The target is small ribosomal subunit protein bS16: MSLKIRLSRGGAKKNPHYRIVVADSRSPRDGRFIERVGTYHPLRPKDADDRVNLDLDRIRHWMERGANPTDRIKRFLVDAGVLPRPTKFGAVPASPAEPEDTAAEPTA

The starting nanobody, numbered sequentially along its chain, is: EVQLAESGGGLVEPGGSLRLSCAASGRTFYIVSMGWGRQAPGKQRELVATIYLFNGEEYVDSVKGRFTISRDNAKNTVYLQMNSLKPEDTAVYYCNARVYSPIGKNDRSWGQGTQVTVSS

Modelled complex:
Amino acid sequence: MSLKIRLSRGGAKKNPHYRIVVADSRSPRDGRFIERVGTYHPLRPKDADDRVNLDLDRIRHWMERGANPTDRIKRFLVDAGVLPRPTKFGAVPASPAEPEDTAAEPTA
Amino acid sequence: EVQLAESGGGLVEPGGSLRLSCAASGRTFYIVSMGWGRQAPGKQRELVATIYLFNGEEYVDSVKGRFTISRDNAKNTVYLQMNSLKPEDTAVYYCNARVYSPIGKNDRSWGQGTQVTVSS
């Protein structure tokens, strides 16, 4: 039995949102699921605190038991800091959005 | 707010070893990664090694094979085993932690630093 952690549609037509669910990979995307482990509200601002909510303890539990997150869920986990980013490691991130902490990187 | 306490720095000959420790304390919801950065004189701070909650480790290329990051399973303490030290590893080493909060943005916190000097 293959388990996935994936988005599942919810909400009304005028206020769409997604559940983040653990489900059998053979189940329809918006069908039966085992557990809800988060929410995603794409219409909210990118910096809103409640745009993405993750139950990290439950997600960790299922991943330890073989649940495989989809690429979208992996991006949420990377953004939360529980997984490494695919970008190069070494420099203190001088993100284009927040370059305030440090001067430019001096090394080649 | 997370407080970080580094220890284990010192003076060592080239080729020697040191083990840094860092304990995190204070108010946290969830520490999602811990790691080490360093800042040599006249240079910007760089990340050296990071260990993630979901079992990932990263190293800057210059220390791969020589440095090993580890975490105490009891929580909130990380170690950096530094072997085969070189003069270019001389820097102030800072512990860092990143905290996930359901109501806030994840920020990286830094400790006060511990000096590592590799010299003959």
């Amino acid at each position: 039995m293959s388990l996935k952690i994936r988005l599942s549609r919810g909400g009304a037509k005028k206020n769409p949102h997604y559940r983040i669910v653990v489900a059998d990979s053979r189940s329809p995307r918006d069908g039966r699921f085992i557990e809800r482990v988060g929410t995603y509200h794409p219409l909210r601002p990118k910096d809103a605190d409640d745009r993405v909510n993750l139950d990290l303890d439950r997600i960790r539990h299922w991943m330890e038991r073989g649940a495989n997150p989809t690429d979208r869920i992996k991006r949420f986990l990377v953004d939360a800091g529980v997984l490494p980013r695919p970008t190069k490691f070494g420099a203190v991130p001088a993100s284009p959005a927040e370059p305030e902490d440090t001067a430019a990187e001096p090394t080649a | 707010e997370v407080q970080l306490a580094e220890s284990g720095g010192g003076l060592v000959e080239p080729g020697g070893s040191l083990r840094l420790s860092c304990a995190a304390s204070g108010r946290t919801f969830y520490i999602v990664s811990m790691g080490w950065g360093r800042q040599a004189p006249g240079k910007q701070r760089e990340l050296v090694a990071t260990i993630y909650l979901f079992n990932g480790e990263e190293y800057v290329d210059s220390v791969k094979g020589r440095f090993t990051i580890s975490r105490d399973n009891a929580k909130n303490t990380v170690y950096l085993q530094m072997n085969s030290l070189k003069p270019e590893d001389t820097a102030v080493y800072y512990c860092n932690a990143r905290v996930y909060s359901p109501i806030g943005k994840n920020d990286r916190s830094w400790g006060q630093g511990t000096q590592v000097t590799v010299s003959s």

All structures and binding effects here are computed predictions, not experimental measurements.

What do Tyr30→Trp in the nanobody's CDR1 and Tyr52→Arg in its CDR2 do together? They are predicted to destabilize the complex greatly, leaving no reliable pose. Tyr30 has no steady contact, but Tyr52 rests on the target's Val82, Leu83 and Pro84, a nonpolar patch that may suit charged arginine poorly.

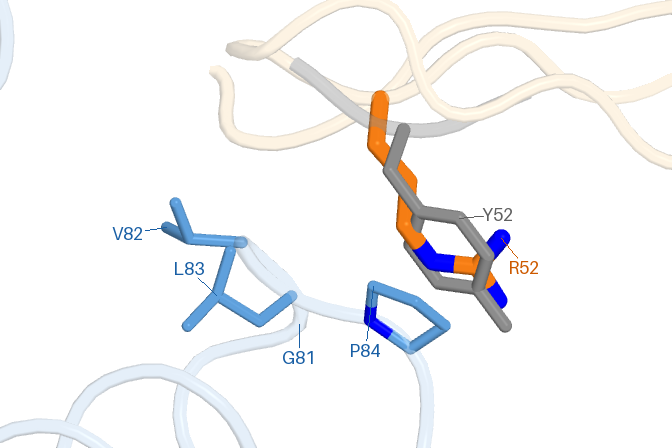
Tyr52→Arg beside target Val82, Leu83 and Pro84, with the old side chain gray, the new one orange and target residues blue. These views use one predicted model apiece and draw its polar contacts as dashes; some don't hold up in repeat predictions, and the text doesn't count them.

How does Tyr30→Gln with Tyr52→Trp fare? The modelled interaction gets weaker, and its geometry is uncertain. Tryptophan keeps position 52 aromatic but may be too bulky for tyrosine's place, although the glutamine could also be responsible.

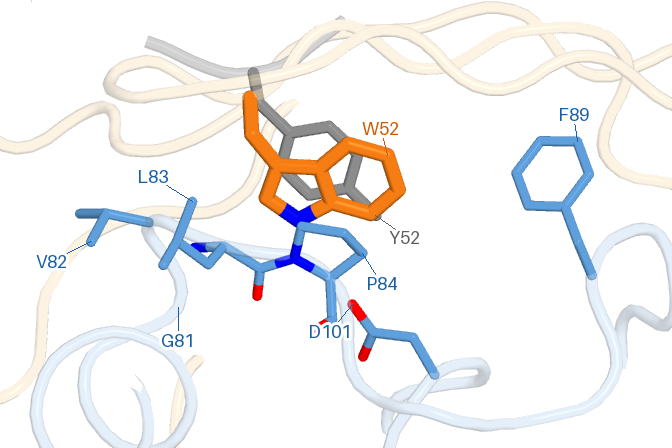
Tyr52→Trp near target Val82, Leu83, Pro84 and Phe89.

What follows from Val32→Ala in CDR1 and Ile103→Tyr in CDR3? The modelled interface improves, making this variant the running best. Alanine keeps valine's contacts with target Gly81 and Val82, and position 103 still only grazes target Asp49, so the contacts do not explain the gain.

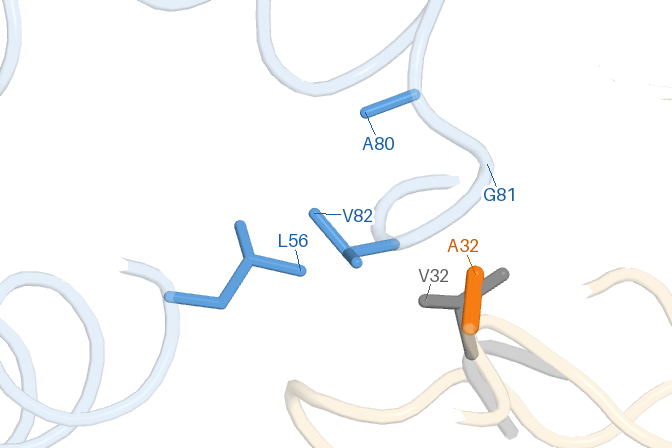
Val32→Ala beside target Gly81 and Val82.

What happens with Leu53→Phe in CDR2 plus Tyr100→Leu and Pro102→Ser in CDR3? The combination is predicted to be highly deleterious, with no dependable pose. Beforehand, Leu53 touches target Val82, while Tyr100 packs on target Leu54, Leu56 and Ala80 and hydrogen-bonds to the Leu54 backbone. Pro102 makes little contact but may stiffen the loop. No single cause can be identified.

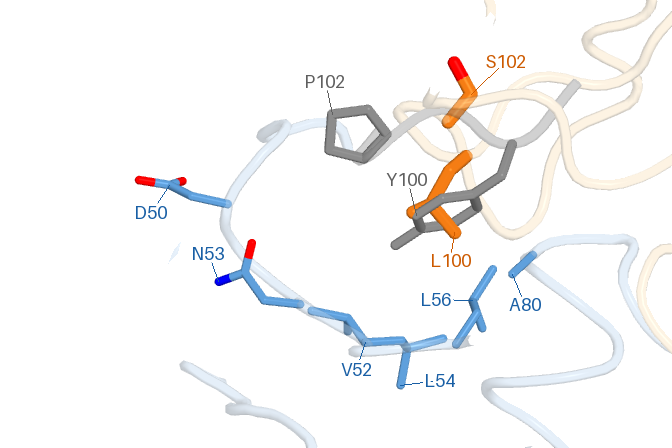
Tyr100→Leu and Pro102→Ser near target Asp50, Val52, Leu54, Leu56 and Ala80.

What is the effect of Phe54→Ser in CDR2 and Asn106→Gln in CDR3? The modelled interface deteriorates sharply, and placement becomes unreliable. Phe54 nestles among the target's Ile59, Arg60, Met63, Leu77, Val82 and Leu83, whereas Asn106 merely brushes target Ala80. Small, polar serine probably leaves that largely hydrophobic site unfilled.

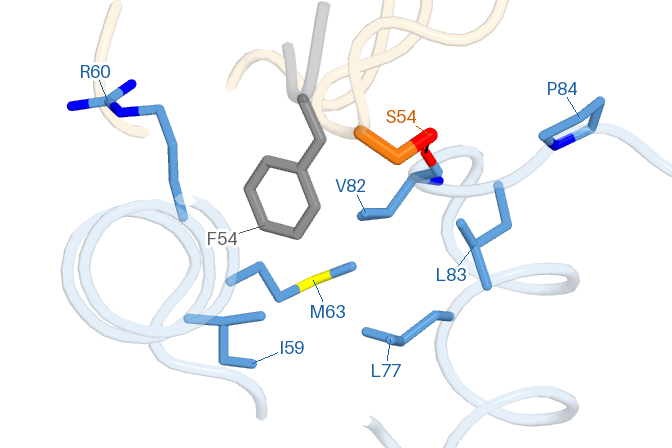
Phe54→Ser among target Ile59, Arg60, Met63, Leu77, Val82 and Leu83.

How about Leu53→Phe with Arg98→Tyr in CDR3? The pair is predicted to stabilize the complex and is carried forward. Position 53 trades packing on target Val82 for a hydrogen bond from its own backbone to target Arg60. Where Arg98 hardly reaches the target, tyrosine lies against Ala80, Gly81 and Pro96, plausibly a good surface for a flat ring. Binder Asn106 also gains a hydrogen bond to the target's Asp79 backbone.

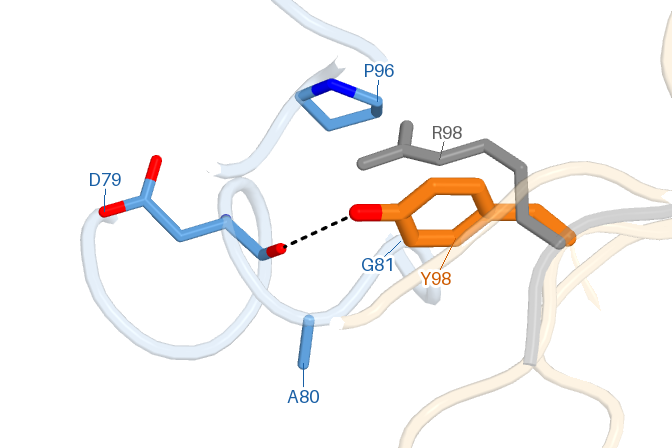
Arg98→Tyr near target Asp79, Ala80, Gly81 and Pro96.

What comes of Asn55→Tyr in CDR2, Tyr98→Thr and Pro102→Leu? The modelled interaction gets much weaker. Tyr55 finds a new contact with target Leu83, but short Thr98 only skims Ala80 and Gly81, and Leu102 remains peripheral. The binder's framework Trp110 also loses target Val92. These losses may outweigh the added packing.

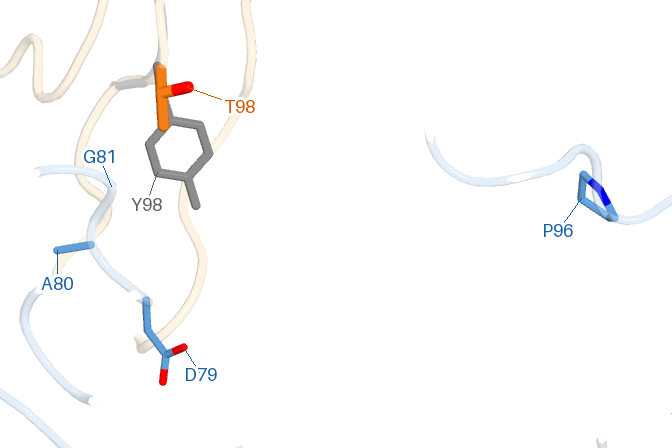
Tyr98→Thr near target Ala80, Gly81 and Pro96.

What results from Ser33→Asp in CDR1 and Tyr103→Ser? They are predicted to be strongly deleterious, and no convincing pose emerges. The original residues only graze target Gly81 and Asp49, respectively, so lost contacts explain little. A charge at the edge of the nonpolar patch may be costly.

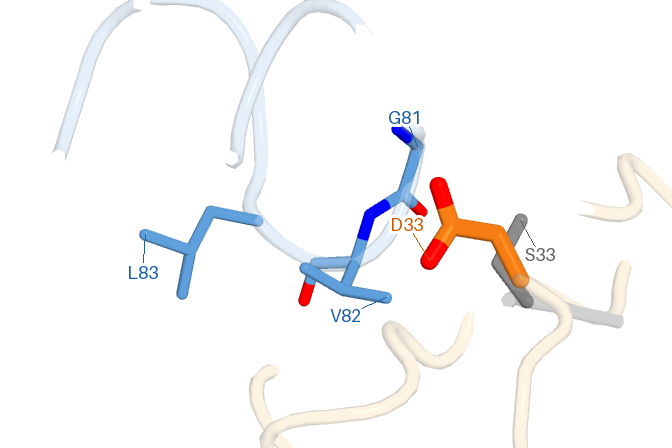
Ser33→Asp, laid onto the earlier design's pose, beside target Gly81, Val82 and Leu83.

How does the complex respond to Tyr30→Ile, Phe54→Leu and, also in CDR2, Glu58→Gln? The trio is predicted to be beneficial and becomes the running best. Ile30 keeps target Leu56 but releases Asp57. Leu54 gives up target Leu56 and Ile59, retains the rest of the hydrophobic site and forms a backbone hydrogen bond with Val82. Gln58 stays on target Pro84 and Phe89, now without a charge.

Elsewhere, binder Tyr52 and Tyr98 gain hydrogen bonds to target Glu100 and the Ala97 backbone, while some CDR3 contacts with target Leu54, Asp79 and Ala80 disappear. The credit cannot be divided among the substitutions.

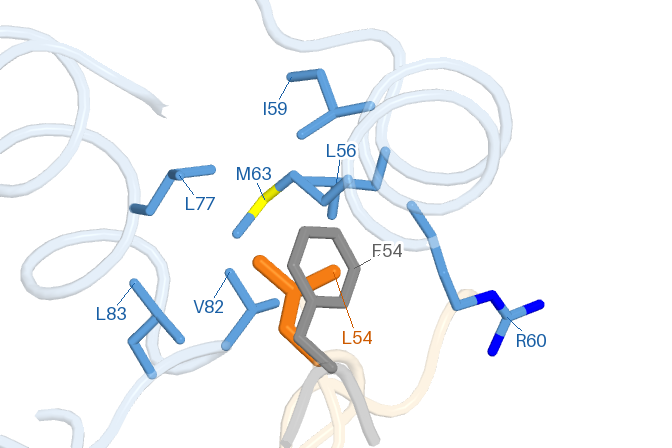
Phe54→Leu among target Leu56, Ile59, Arg60, Met63, Leu77, Val82 and Leu83.

What do Ile30→Glu, Phe53→Tyr and Tyr98→Arg produce? The modelled interface deteriorates badly as the pose shifts. Glu30 abandons target Leu56, and Arg98 exchanges packing on Gly81 and Ala97 through Pro99 for a hydrogen bond to the Asp79 backbone. Tyr53 hydrogen-bonds to target Asp57, but the framework loses contacts at Ala91 and Val92. The new polar bonds apparently cannot replace the lost packing.

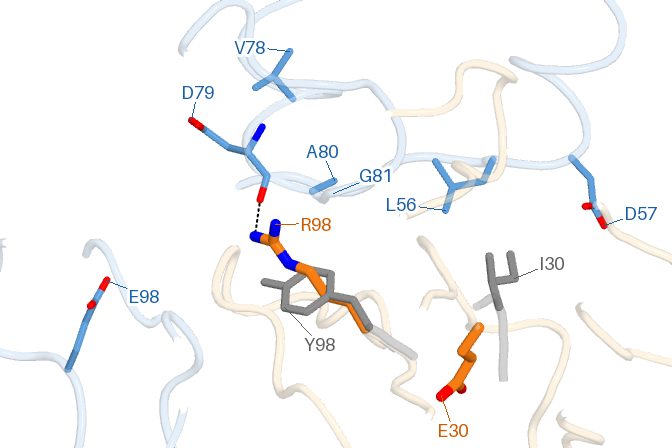
Tyr98→Arg and Ile30→Glu near target Leu56, Asp57, Asp79, Gly81 and Glu98.

Where do Tyr100→Leu and Asp107→Asn, both in CDR3, lead? The modelled interaction gets stronger, and both are retained. Contacts do not explain this: Leu100 loses the hydrogen bond to the target's Leu54 backbone and only brushes Leu56, Ala80 and Val82, while position 107 still grazes Pro96. Removing a negative charge near the target's acidic tail might help. Leu100 and Phe53 now coexist, casting suspicion on Pro102→Ser in their earlier variant, though the background differs.

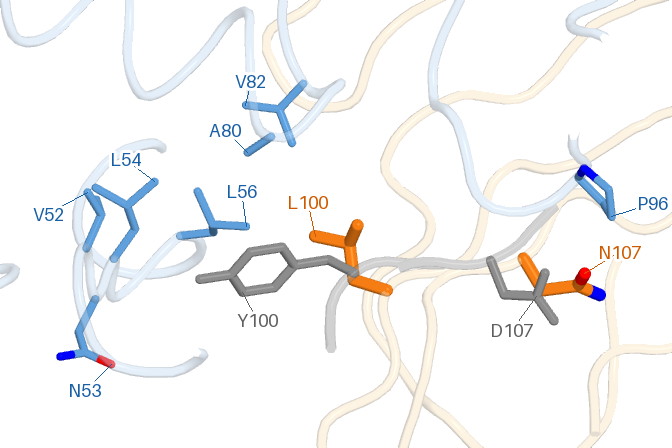
Tyr100→Leu and Asp107→Asn near target Leu54, Leu56, Ala80, Val82 and Pro96.

What if Tyr52→Thr accompanies Phe53→Tyr and Asn106→Asp? This is predicted to destabilize the complex severely, with no trustworthy pose. Threonine probably cannot cover target Val82 through Pro84 as tyrosine does. The variant also adds a hydroxyl to a ring lying on target Leu56, Asp57, Arg60 and Val82, and a charge near Pro96 and Ala97.

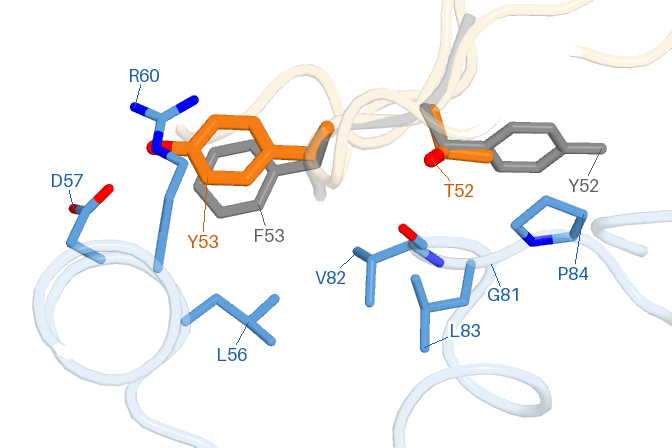
Phe53→Tyr and Tyr52→Thr, laid onto the earlier design's pose, near target Leu56, Asp57, Arg60, Val82 and Pro84.

How do Ile30→Leu and the CDR2 substitution Tyr59→Asn turn out? The modelled interaction becomes far weaker, and the pose is unresolved. Ile30 packs on target Leu56, and Tyr59 scarcely meets target Phe89. Such modest contacts do not account for so large a loss.

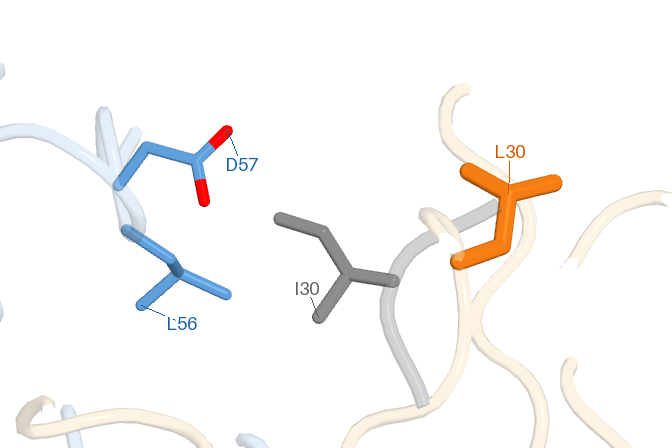
Ile30→Leu, laid onto the earlier design's pose, beside target Leu56 and Asp57.

What does Tyr59→Arg do alongside Arg108→Lys in CDR3? The pair is predicted to be deleterious. Position 59 still grazes target Phe89. Arg108 packs on target Pro96 and hydrogen-bonds to the Pro96 and Pro99 backbones, whereas lysine holds no steady contact, suggesting that positive charge alone is insufficient. The pose shifts, separating framework Arg45 and Leu47 from target Val92 and Gly90.

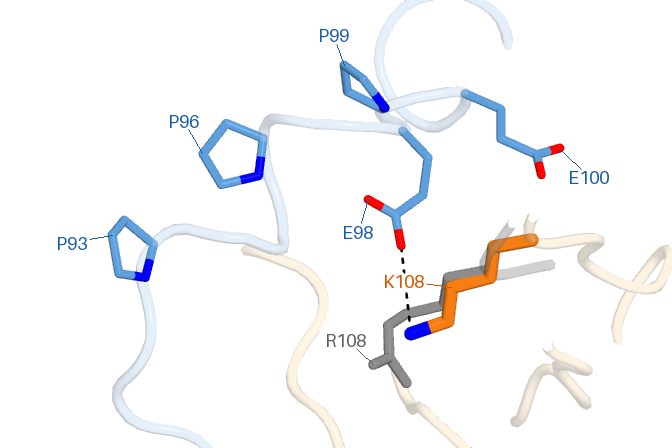
Arg108→Lys near target Pro96, Glu98, Pro99 and Glu100.

What is the outcome of Tyr52→Ile, Gly56→Asp in CDR2 and Arg108→Tyr? The modelled interface deteriorates greatly, leaving the placement in doubt. The variant removes both the ring on target Val82 through Pro84 and the arginine holding the tail, and adds a charge beside Pro84. Any of these could be responsible.

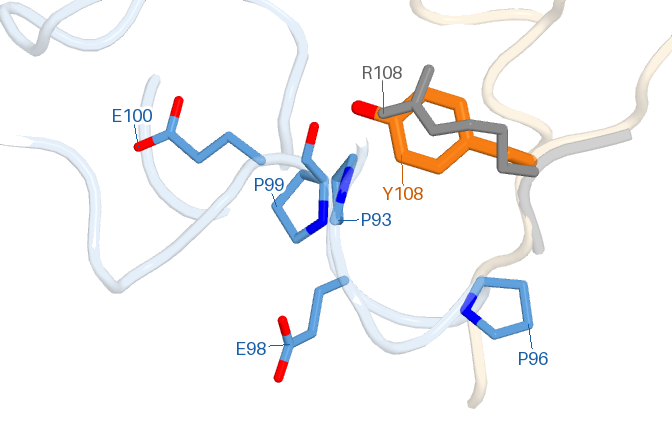
Arg108→Tyr, laid onto the earlier design's pose, near target Pro96, Glu98, Pro99 and Glu100.

How does the design take Leu54→Gln, Gln58→Arg and Tyr98→His? They are predicted to be very deleterious, with no credible pose. Glutamine brings polarity to the site around target Met63 and Leu77. Arg58 may be repelled by target Arg85, whose backbone Gln58 hydrogen-bonds to, and histidine offers a smaller ring to Ala97 through Pro99.

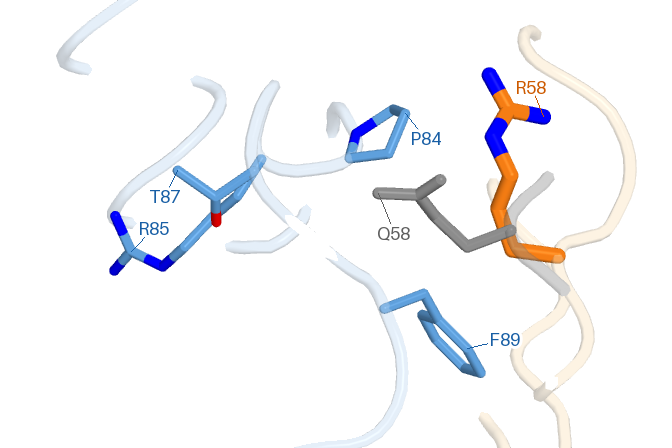
Gln58→Arg near target Pro84, Arg85, Thr87 and Phe89.

What happens under Phe53→Val and Tyr98→Thr? The modelled interaction weakens drastically, and no arrangement is well supported. Phe53 spans target Leu56, Asp57, Arg60 and Val82, while Tyr98 lines Ala97 through Pro99. Short, branched side chains probably lack the reach for these surfaces.

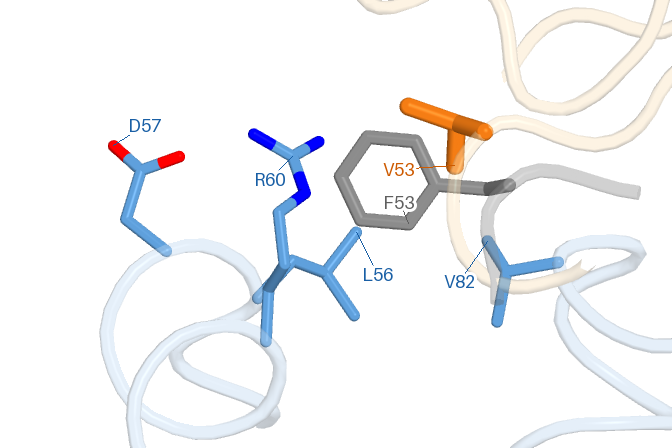
Phe53→Val beside target Leu56, Asp57, Arg60 and Val82.

What do Ser33→Gly and Arg108→Ser bring? They are predicted to destabilize the complex heavily, leaving the pose uncertain. Ser33 makes only glancing contact with target Gly81, though glycine could loosen CDR1. Serine at 108 is probably too short to reproduce arginine's hold on target Pro96 and Pro99.

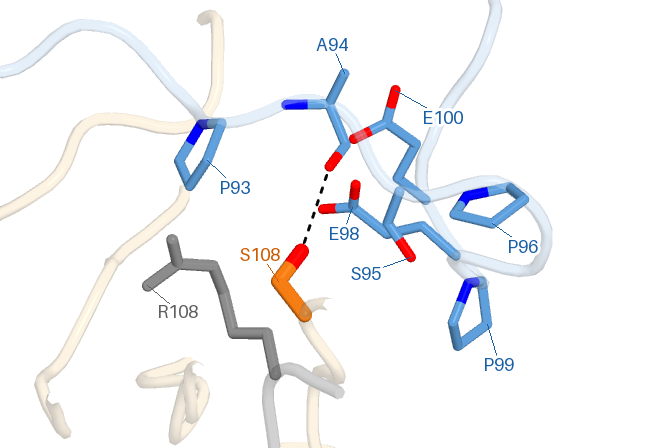
Arg108→Ser near target Pro96, Glu98, Pro99 and Glu100.

The best design overall is the running best completed by Tyr100→Leu and Asp107→Asn. It has a confidently modelled interface and is predicted to bind far better than the start.

Its sequence is: EVQLAESGGGLVEPGGSLRLSCAASGRTFIIASMGWGRQAPGKQRELVATIYFLNGEQYVDSVKGRFTISRDNAKNTVYLQMNSLKPEDTAVYYCNAYVLSPYGKNNRSWGQGTQVTVSS

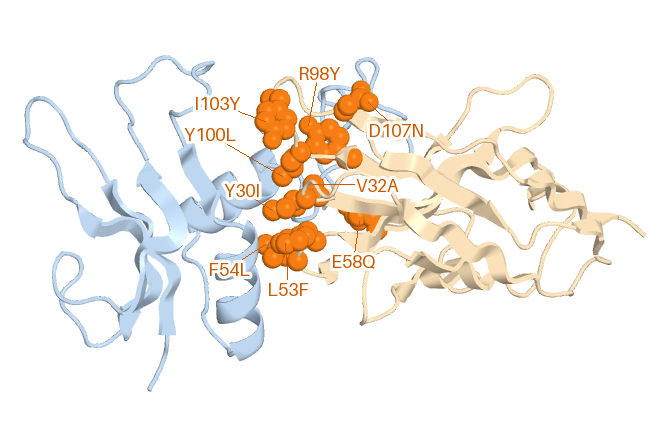
The whole final complex, with the target pale blue, the binder pale orange and side chains that differ from the start as orange spheres.

The predictions favor a binder whose CDR2 covers the target's nonpolar surface: tyrosine at 52 on Val82 through Pro84, phenylalanine at 53 across Leu56 and Arg60, and a sizeable hydrophobic residue such as leucine at 54 against Met63 and Leu77. Neutral Gln58 suits the target's Pro84 and Phe89, while nonpolar Ile30 and Ala32 meet Leu56 and Gly81. In CDR3, Tyr98 and Arg108 hold the target's Pro96 through Pro99 by packing and hydrogen bonds to its backbone. Framework Arg45, Leu47 and Trp110 support the target's Phe89 through Val92.

The predictions disfavor polar residues at binder position 54, shorter side chains at 53 and 98, and replacement of Tyr52 or Arg108. Variants altering Ser33, Tyr59 or Pro102 also fare poorly despite those residues' sparse contacts. Because every variant combines substitutions, these preferences are inferences from patterns rather than isolated effects.